User: What surface does this antibody Fv aim to cover on its target, a blue (type 1) copper domain-containing protein from Bacteroidota?

Target: MLNVWVWGLFLPLIFRGYNPGTESKAPKIYTVEIREMKFVPAEIRVNKGDTIVWVNRDMVAHNVTEEKSKAWASPLLPVGKSWKMVASKNSAYFCSLHPVMKGRIAVQ

Starting Fv: VH: EVQLVQSGAEVKKPGESLKISCKGSGYSSLGYLDSWVRQMPGKGLEWMGFIDPGSSYTNYAPSFQGQVTISADKSISTAYLQWSSLKASDTAMYYCARLNLRTPGFAIDSWGQGTLVTVSS VL: DIQMTQSPSSLSASVGDRVTITCRASQSISDSLAWYQQKPGKAPKLLIYATDKLQSGVPSRFSGSGSGTDFTLTISSLQPEDFATYYCQQVYRLPFTFGQGTKVEIK

A model of the two together, with the target as the first chain:
Amino acid sequence: MLNVWVWGLFLPLIFRGYNPGTESKAPKIYTVEIREMKFVPAEIRVNKGDTIVWVNRDMVAHNVTEEKSKAWASPLLPVGKSWKMVASKNSAYFCSLHPVMKGRIAVQ
Amino acid sequence: EVQLVQSGAEVKKPGESLKISCKGSGYSSLGYLDSWVRQMPGKGLEWMGFIDPGSSYTNYAPSFQGQVTISADKSISTAYLQWSSLKASDTAMYYCARLNLRTPGFAIDSWGQGTLVTVSS
Amino acid sequence: DIQMTQSPSSLSASVGDRVTITCRASQSISDSLAWYQQKPGKAPKLLIYATDKLQSGVPSRFSGSGSGTDFTLTISSLQPEDFATYYCQQVYRLPFTFGQGTKVEIK
């Protein structure tokens, strides 16, 4: 029984199996703020299957674009808008409007 | 309001180079993109691409990538559109257009008067 | 790329008519759509941004609506100065594509 103050979580995984060492983790949601021309935090560490949400709290529009191969990209995000993606592998990313802005996803 | 003043009409021959300009006034480099829009005779508007004057980063629509060069000189608030070798199919009206990123939902809120480029043998 | 398709390509109308122009995106663009008016020999002019927000100085007879993929520009009572070509543009993802235009002509 998990006693972390994860409100609710717990429990009632009515259909879960009691298989030691293979209990499914619920996906977590991580927030990256975009503000002052930066991704905050610039690096996050997540598990595969977790969700990352970018929220634009800056004064201008931004996006989030995978750097190496451009394999994924958000739409342009006006002030106050957000975008989410499920993490699958290590990625470096940037804002294609403001390429000095760099961020990184580390997937376990 | 914000004024974008473009260089005058051009009459050129195929193979010649050309650089047209758009001078703006009264805006910061953050929150705006200096973009270019083509309108071929009797046709609609086509997004060509932009330069971010603050970082000099450029982006081109796929059909214009490698066909033109977009550049800027921040010290004189001027953006440029350039061809190294004009074709007859480059005959069009070219608008500079300031894309405002500060407004909720973006839009081009300022347009230059247009530069007519005619390319004929 | 996101394709923008306007309908109709042209229409004829009389002063005082209600005019409706549609714009359809090939994928959702949320509310990131602008409308422009262009008269012959002139640069385009912004009418509406963010789907339904009226640009300063634009008459209130112009209005926009829609979301996702389907958008509408409405002129509630057409005036002589409204005979022009109208363009939509999505500003959701690069490249920021325009619709092909709708020409509004006097009947």

Advisor: The site is mostly loops: target M59 to A61, A73 to L76, P78, V79 and S96 to P99, with K81 on a strand. Numbering runs sequentially along each chain and follows no antibody scheme. All structures and binding effects here are computed, not measured. The starting Fv, our first running best, has no reliably predicted position on the target.

User: Does heavy L101Y with light Y92L make a better or a worse binder?

Advisor: A worse one, by prediction. The edits add an aromatic ring to CDR-H3 and remove one from CDR-L3. Neither design docks convincingly, so contacts cannot explain the decline.

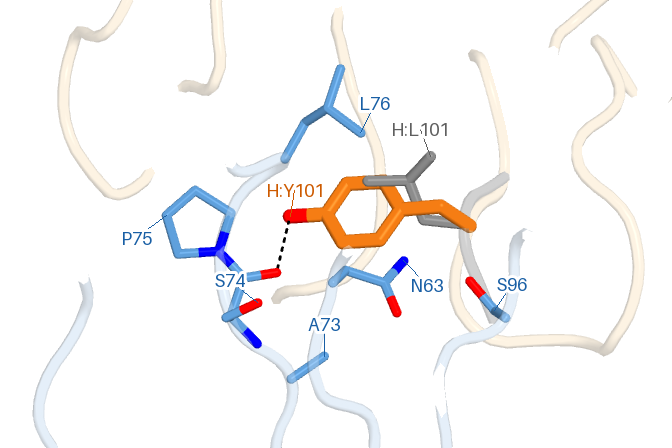
Heavy L101Y, with the old binder laid onto the new pose, shows the old side chain in gray, the new in orange and target residues including P75, L76 and S96 in blue. The close-ups each come from a single predicted structure, whose polar contacts are dashed; the text counts only contacts that most of the models share.

User: Would you keep or drop the variant with heavy Y57W and light Y92T?

Advisor: Either way; predicted binding hardly shifts, so the start remains the running best. This variant does have a defined pose. Heavy W57 in CDR-H2 rests against target P99, while light T92 meets target P75 and forms a backbone-to-backbone hydrogen bond with target L76.

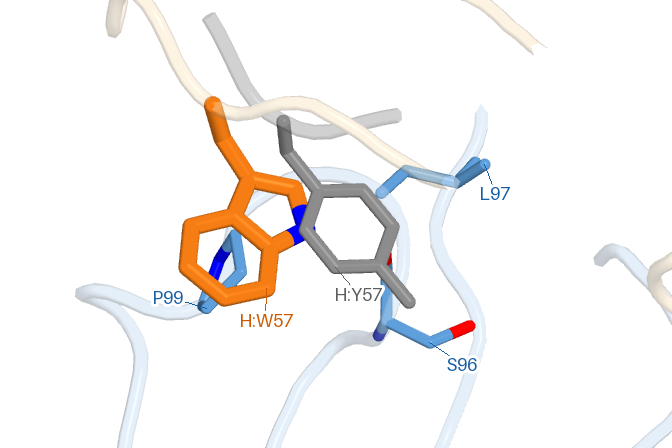
Heavy Y57W is shown with target S96, L97 and P99.

User: Would heavy F106Y with light R93S disrupt binding?

Advisor: Yes, predicted binding suffers, and both edits are left behind. CDR-H3 gains a hydroxyl and CDR-L3 loses a positive charge, but without a trustworthy pose before or after, the cause is unclear.

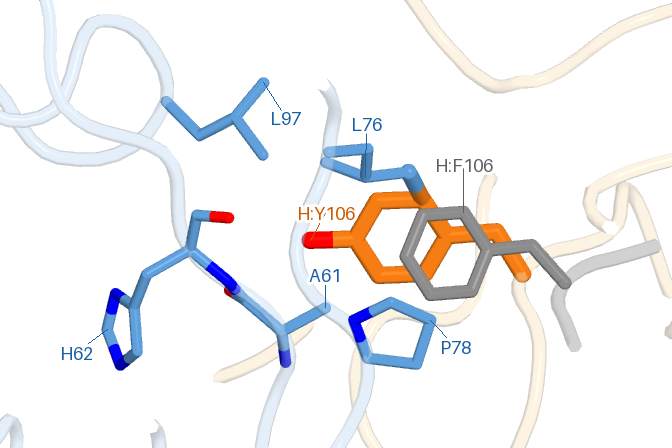
Heavy F106Y is shown with target A61, H62, L76, P78 and L97.

User: Is the binder better or worse with light D31E and light F96S?

Advisor: Worse, as modelled, so the start stands. The first edit lengthens an acidic side chain in CDR-L1, and the second replaces a CDR-L3 ring with a small polar group. Both poses are too uncertain to suggest a reason.

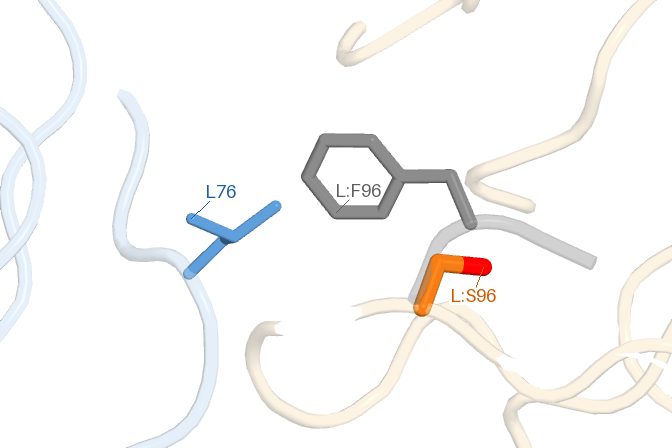
Light F96S is shown with target L76.

User: Would you keep or drop heavy T103S?

Advisor: Keep it; predicted binding improves, making this the running best. The edit removes one methyl group from CDR-H3, and the previously unplaced Fv now has a defined pose, with heavy S103 against target V79. The smaller, unbranched side chain may fit more easily beside that valine.

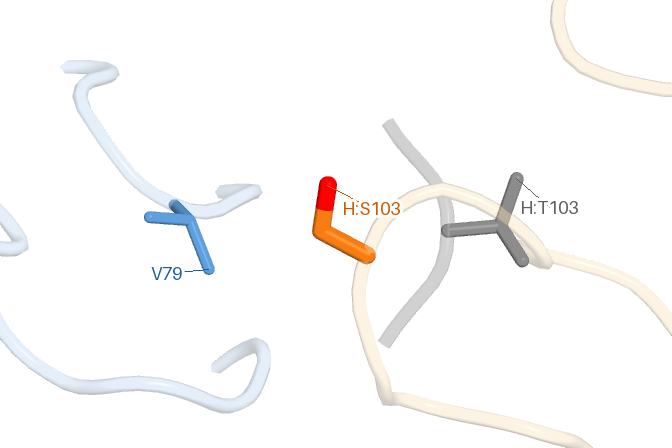
Heavy T103S is shown with target V79.

User: Would heavy L33W with light R93W disrupt binding?

Advisor: Yes, severely in the prediction, so neither is kept. In the running best, heavy L33 in CDR-H1 grazes target L97, while light R93 hydrogen-bonds to the backbone of target A73 and lies against target S74 and P75. With two bulky tryptophans, no reliable pose remains. Crowding is plausible, but neither edit can be singled out.

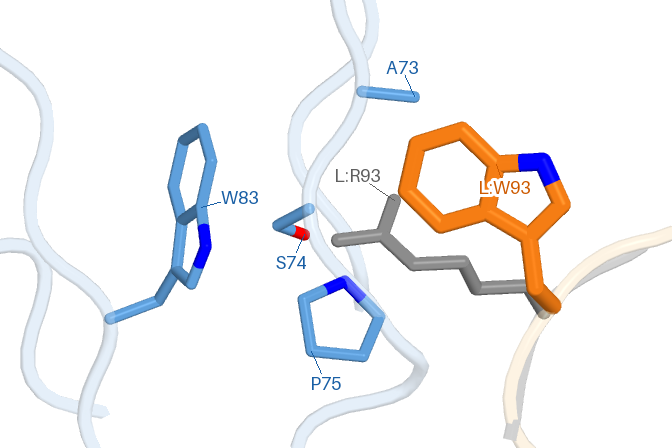
Light R93W, with the variant laid onto the earlier pose, is shown with target A73, S74, P75 and W83.

User: Do heavy D52N and light F96W make the binder better or worse?

Advisor: Neither; predicted binding stays comparable, and the running best is unchanged. Heavy D52 in CDR-H2 only skims target L97 to P99, whereas neutral N52 hydrogen-bonds to the backbone of target L97. Light F96 brushes target L76, whereas the larger W96 presses on target L97. These firmer contacts bring no evident net benefit.

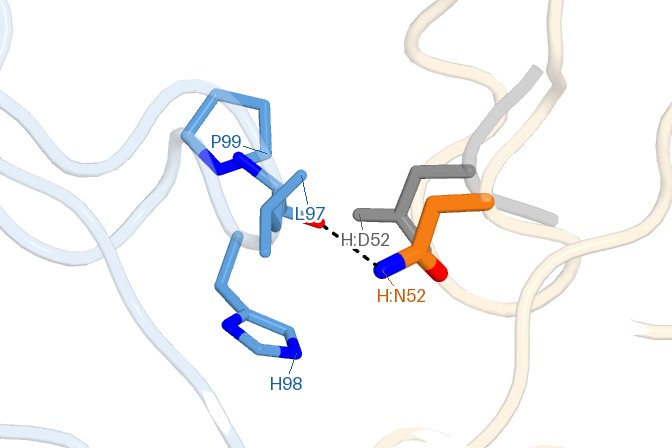
Heavy D52N is shown with target L97, H98 and P99.

User: Keep or drop heavy G31D with light Y92E?

Advisor: Drop it; predicted binding suffers greatly. Heavy G31 in CDR-H1 just reaches target V60, and light Y92 covers target P75 while bonding backbone to backbone with target L76. The variant has no dependable pose. Placing charges beside these nonpolar residues may be costly, though either edit could be responsible.

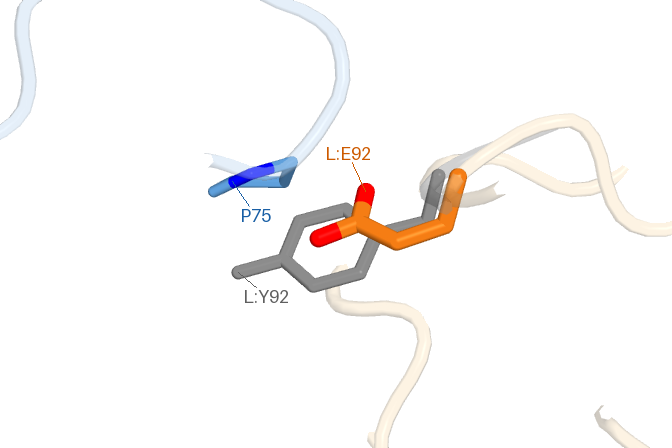
Light Y92E is shown with target P75.

User: Would heavy P104S disrupt binding?

Advisor: Yes, the predicted loss is large, so proline stays. Heavy P104 makes no lasting target contact, yet with serine the Fv can no longer be placed confidently. The effect may be indirect, through the shape of CDR-H3.

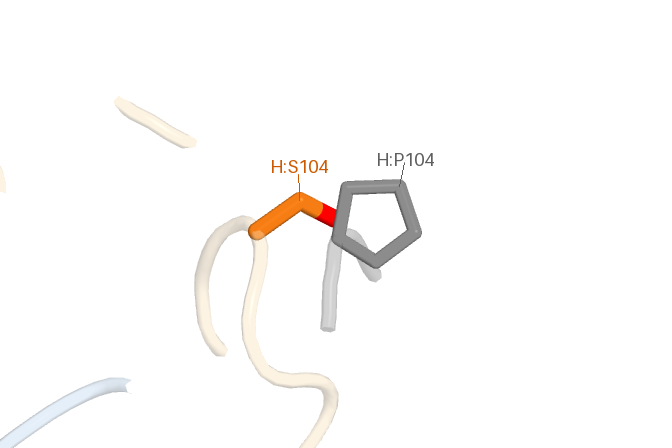
Heavy P104S is shown with the variant laid onto the earlier pose and no target residue close enough to draw.

User: Does heavy Y57H with light V91G give a better or a worse binder?

Advisor: A better one, by prediction, and both edits join the running best. Heavy Y57 lies against target S96 and P99. The smaller H57 hydrogen-bonds to the backbone of target S96 and contacts target L97 and P99. Light position 91 only brushes target L76 before and after. Elsewhere, light F96 settles onto target L76, and heavy L101 trades target L97 for V60. The new bond or the repacking may help, but their shares are unknown.

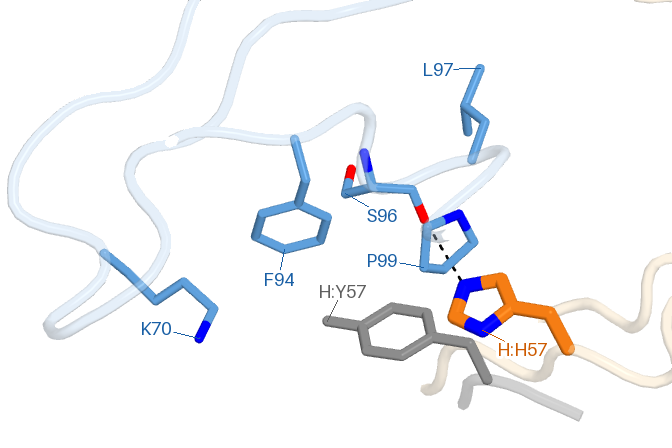
Heavy Y57H is shown with target residues including S96, L97 and P99.

User: Would you keep or drop heavy S28N with heavy F106L?

Advisor: Keep it; modelled binding improves, and this becomes the running best. Heavy position 28 in CDR-H1 has no stable target contact in either form. Heavy L106 nestles against target A61, L76 and P78, just as F106 does. Leucine may suit that aliphatic patch better than a flat ring, but the unchanged partners leave the gain unexplained.

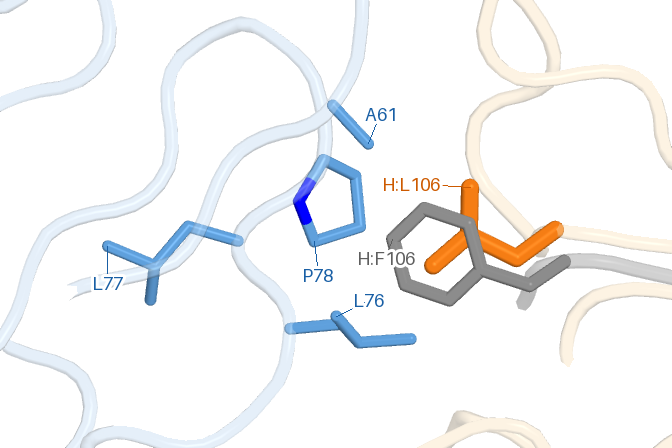
Heavy F106L is shown with target A61, L76, L77 and P78.

User: Would heavy T58S with heavy I108M disrupt binding?

Advisor: No, the pair enhances predicted binding and is carried forward. Neither position, in CDR-H2 and CDR-H3 respectively, steadily touches the target before or after. Both edits remove branching near the backbone, which might help the loops settle, but the contacts offer no explanation.

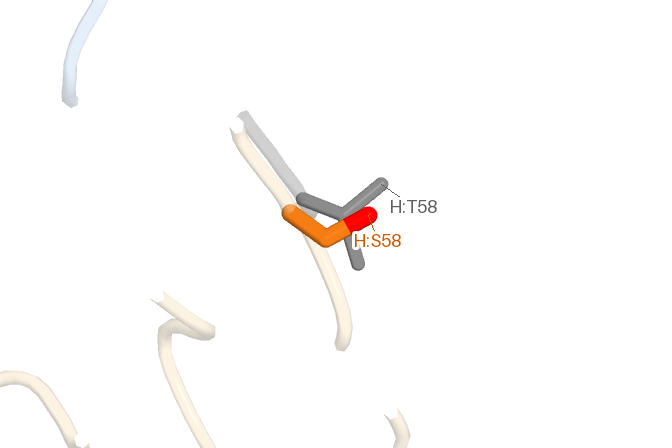
Heavy T58S is shown with no target residue close enough to draw.

User: Is the binder better or worse with heavy S55I and light R93W?

Advisor: Neither; it is predicted to be comparable, so the running best stands. Light W93 keeps contact with target P75 and adds S74, but loses the arginine's hydrogen bond to target A73. Heavy I55 reaches target H98, where serine has no steady partner. Heavy H57 picks up target L97 and heavy N59 bonds to the backbone of target S96, while heavy L101 and L106 lose their packing against target A61 and P78, respectively. Gains and losses may cancel.

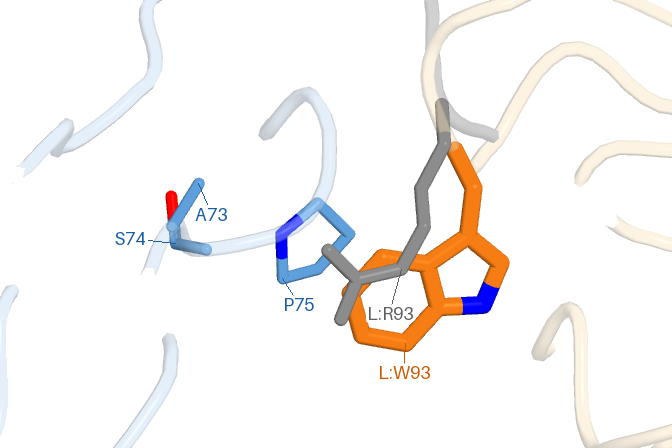
Light R93W is shown with target A73, S74 and P75.

User: Keep or drop heavy S56G with light R93W?

Advisor: Drop it; expected binding suffers. Light W93 again lies over target S74 and P75 without the bond to A73, and heavy L106 loses target P78. Heavy position 56 in CDR-H2 has no steady contact either way, so there may be little to offset those losses.

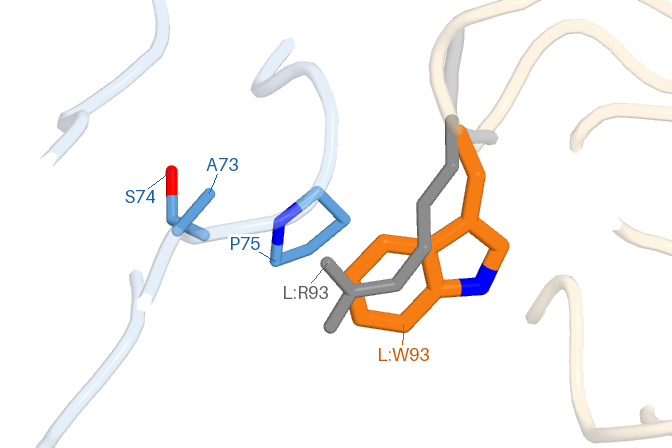
Light R93W appears beside target A73, S74 and P75.

User: Would light T51A with light R93W disrupt binding?

Advisor: Yes, predicted binding weakens, and neither edit is kept. Light position 51 in CDR-L2 has no regular target partner as either residue. Light W93 once more exchanges the bond to target A73 for contact with target S74. The recurring pattern suggests that the bond matters, although R93W is not tested alone.

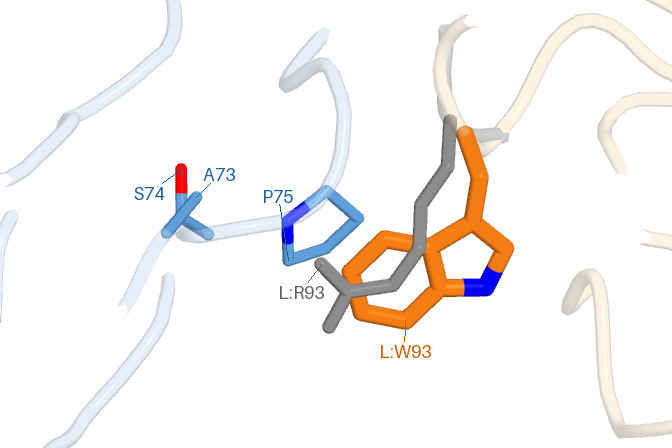
Target A73, S74 and P75 are drawn with light R93W.

User: Do heavy L101P and heavy R102L make a better or a worse binder?

Advisor: A far worse one, as computed, so both are discarded. Heavy L101 fits against target V60, A61 and L97 and shares a backbone hydrogen bond with A61, while P101 retains only target V60. Proline has no backbone NH to donate, which could explain the lost bond. Heavy R102 skims target M59, V60 and V79, and L102 only V79, so that edit may contribute too.

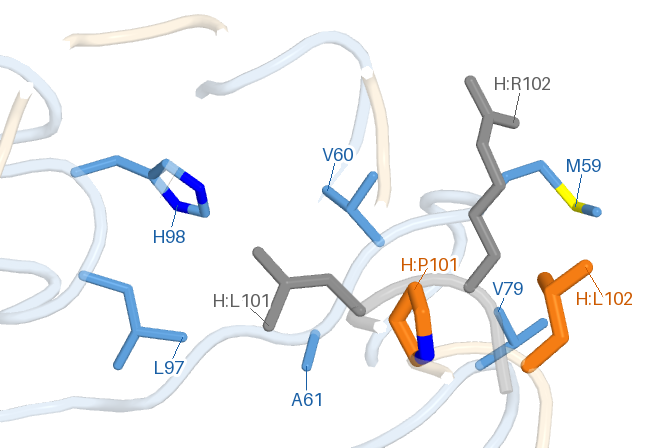
Heavy L101P and R102L are shown with target M59, V60, A61, V79, L97 and H98.

User: Would you keep or drop heavy P104L with light Y92W?

Advisor: Either way; predicted binding is about the same, and the running best stays. Light W92 preserves the tyrosine's contact with target P75 and its backbone bond with target L76. Heavy P104 grazes target P78, and L104 grazes V79 as well. Since leucine is tolerated in this pair while serine alone is not, nonpolar character may matter more here than the proline ring.

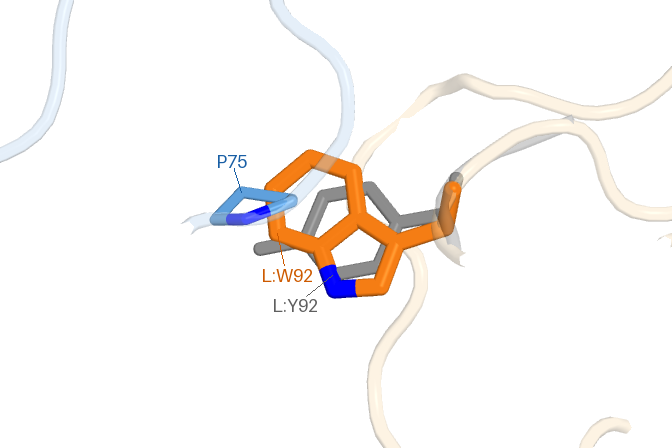
Light Y92W is shown with target P75.

User: Which design is best overall?

Advisor: It carries heavy S28N, Y57H, T58S, T103S, F106L and I108M with light V91G. It is predicted to bind far better than the start, with a confidently modelled interface.

Final Fv: VH: EVQLVQSGAEVKKPGESLKISCKGSGYNSLGYLDSWVRQMPGKGLEWMGFIDPGSSHSNYAPSFQGQVTISADKSISTAYLQWSSLKASDTAMYYCARLNLRSPGLAMDSWGQGTLVTVSS VL: DIQMTQSPSSLSASVGDRVTITCRASQSISDSLAWYQQKPGKAPKLLIYATDKLQSGVPSRFSGSGSGTDFTLTISSLQPEDFATYYCQQGYRLPFTFGQGTKVEIK

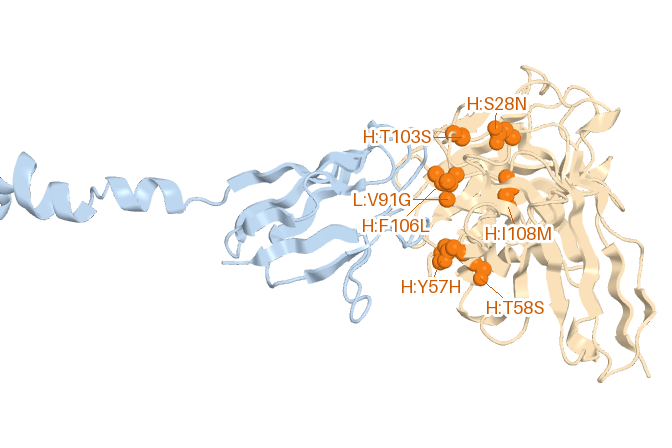
The final complex shows the target in pale blue, the binder in pale orange and side chains that differ from the start as orange spheres.

User: What does this target want from a binder?

Advisor: The predictions favor nonpolar packing on its loops, combined with hydrogen bonds to their backbone. Leucine suits heavy 101, which covers target V60, A61 and L97 and bonds to A61, and heavy 106, which covers target A61, L76 and P78. Heavy F50 meets target L97, and light L94 and F96 meet target L76. Tyrosine, or apparently tryptophan, at light 92 covers target P75 while its backbone bonds to target L76.

Among polar residues, the favored design pairs heavy H57 with the backbone of target S96, light R93 with that of target A73, and light D31 with target K81 in a salt bridge. Serine at heavy 103 is the only gain traced to a single edit.

The predictions argue against serine at heavy 104 and, less certainly because the edits come in pairs, against proline at heavy 101, tryptophan at heavy 33 or light 93, and acidic residues at heavy 31 or light 92. Extra contacts alone do not reliably improve predicted binding.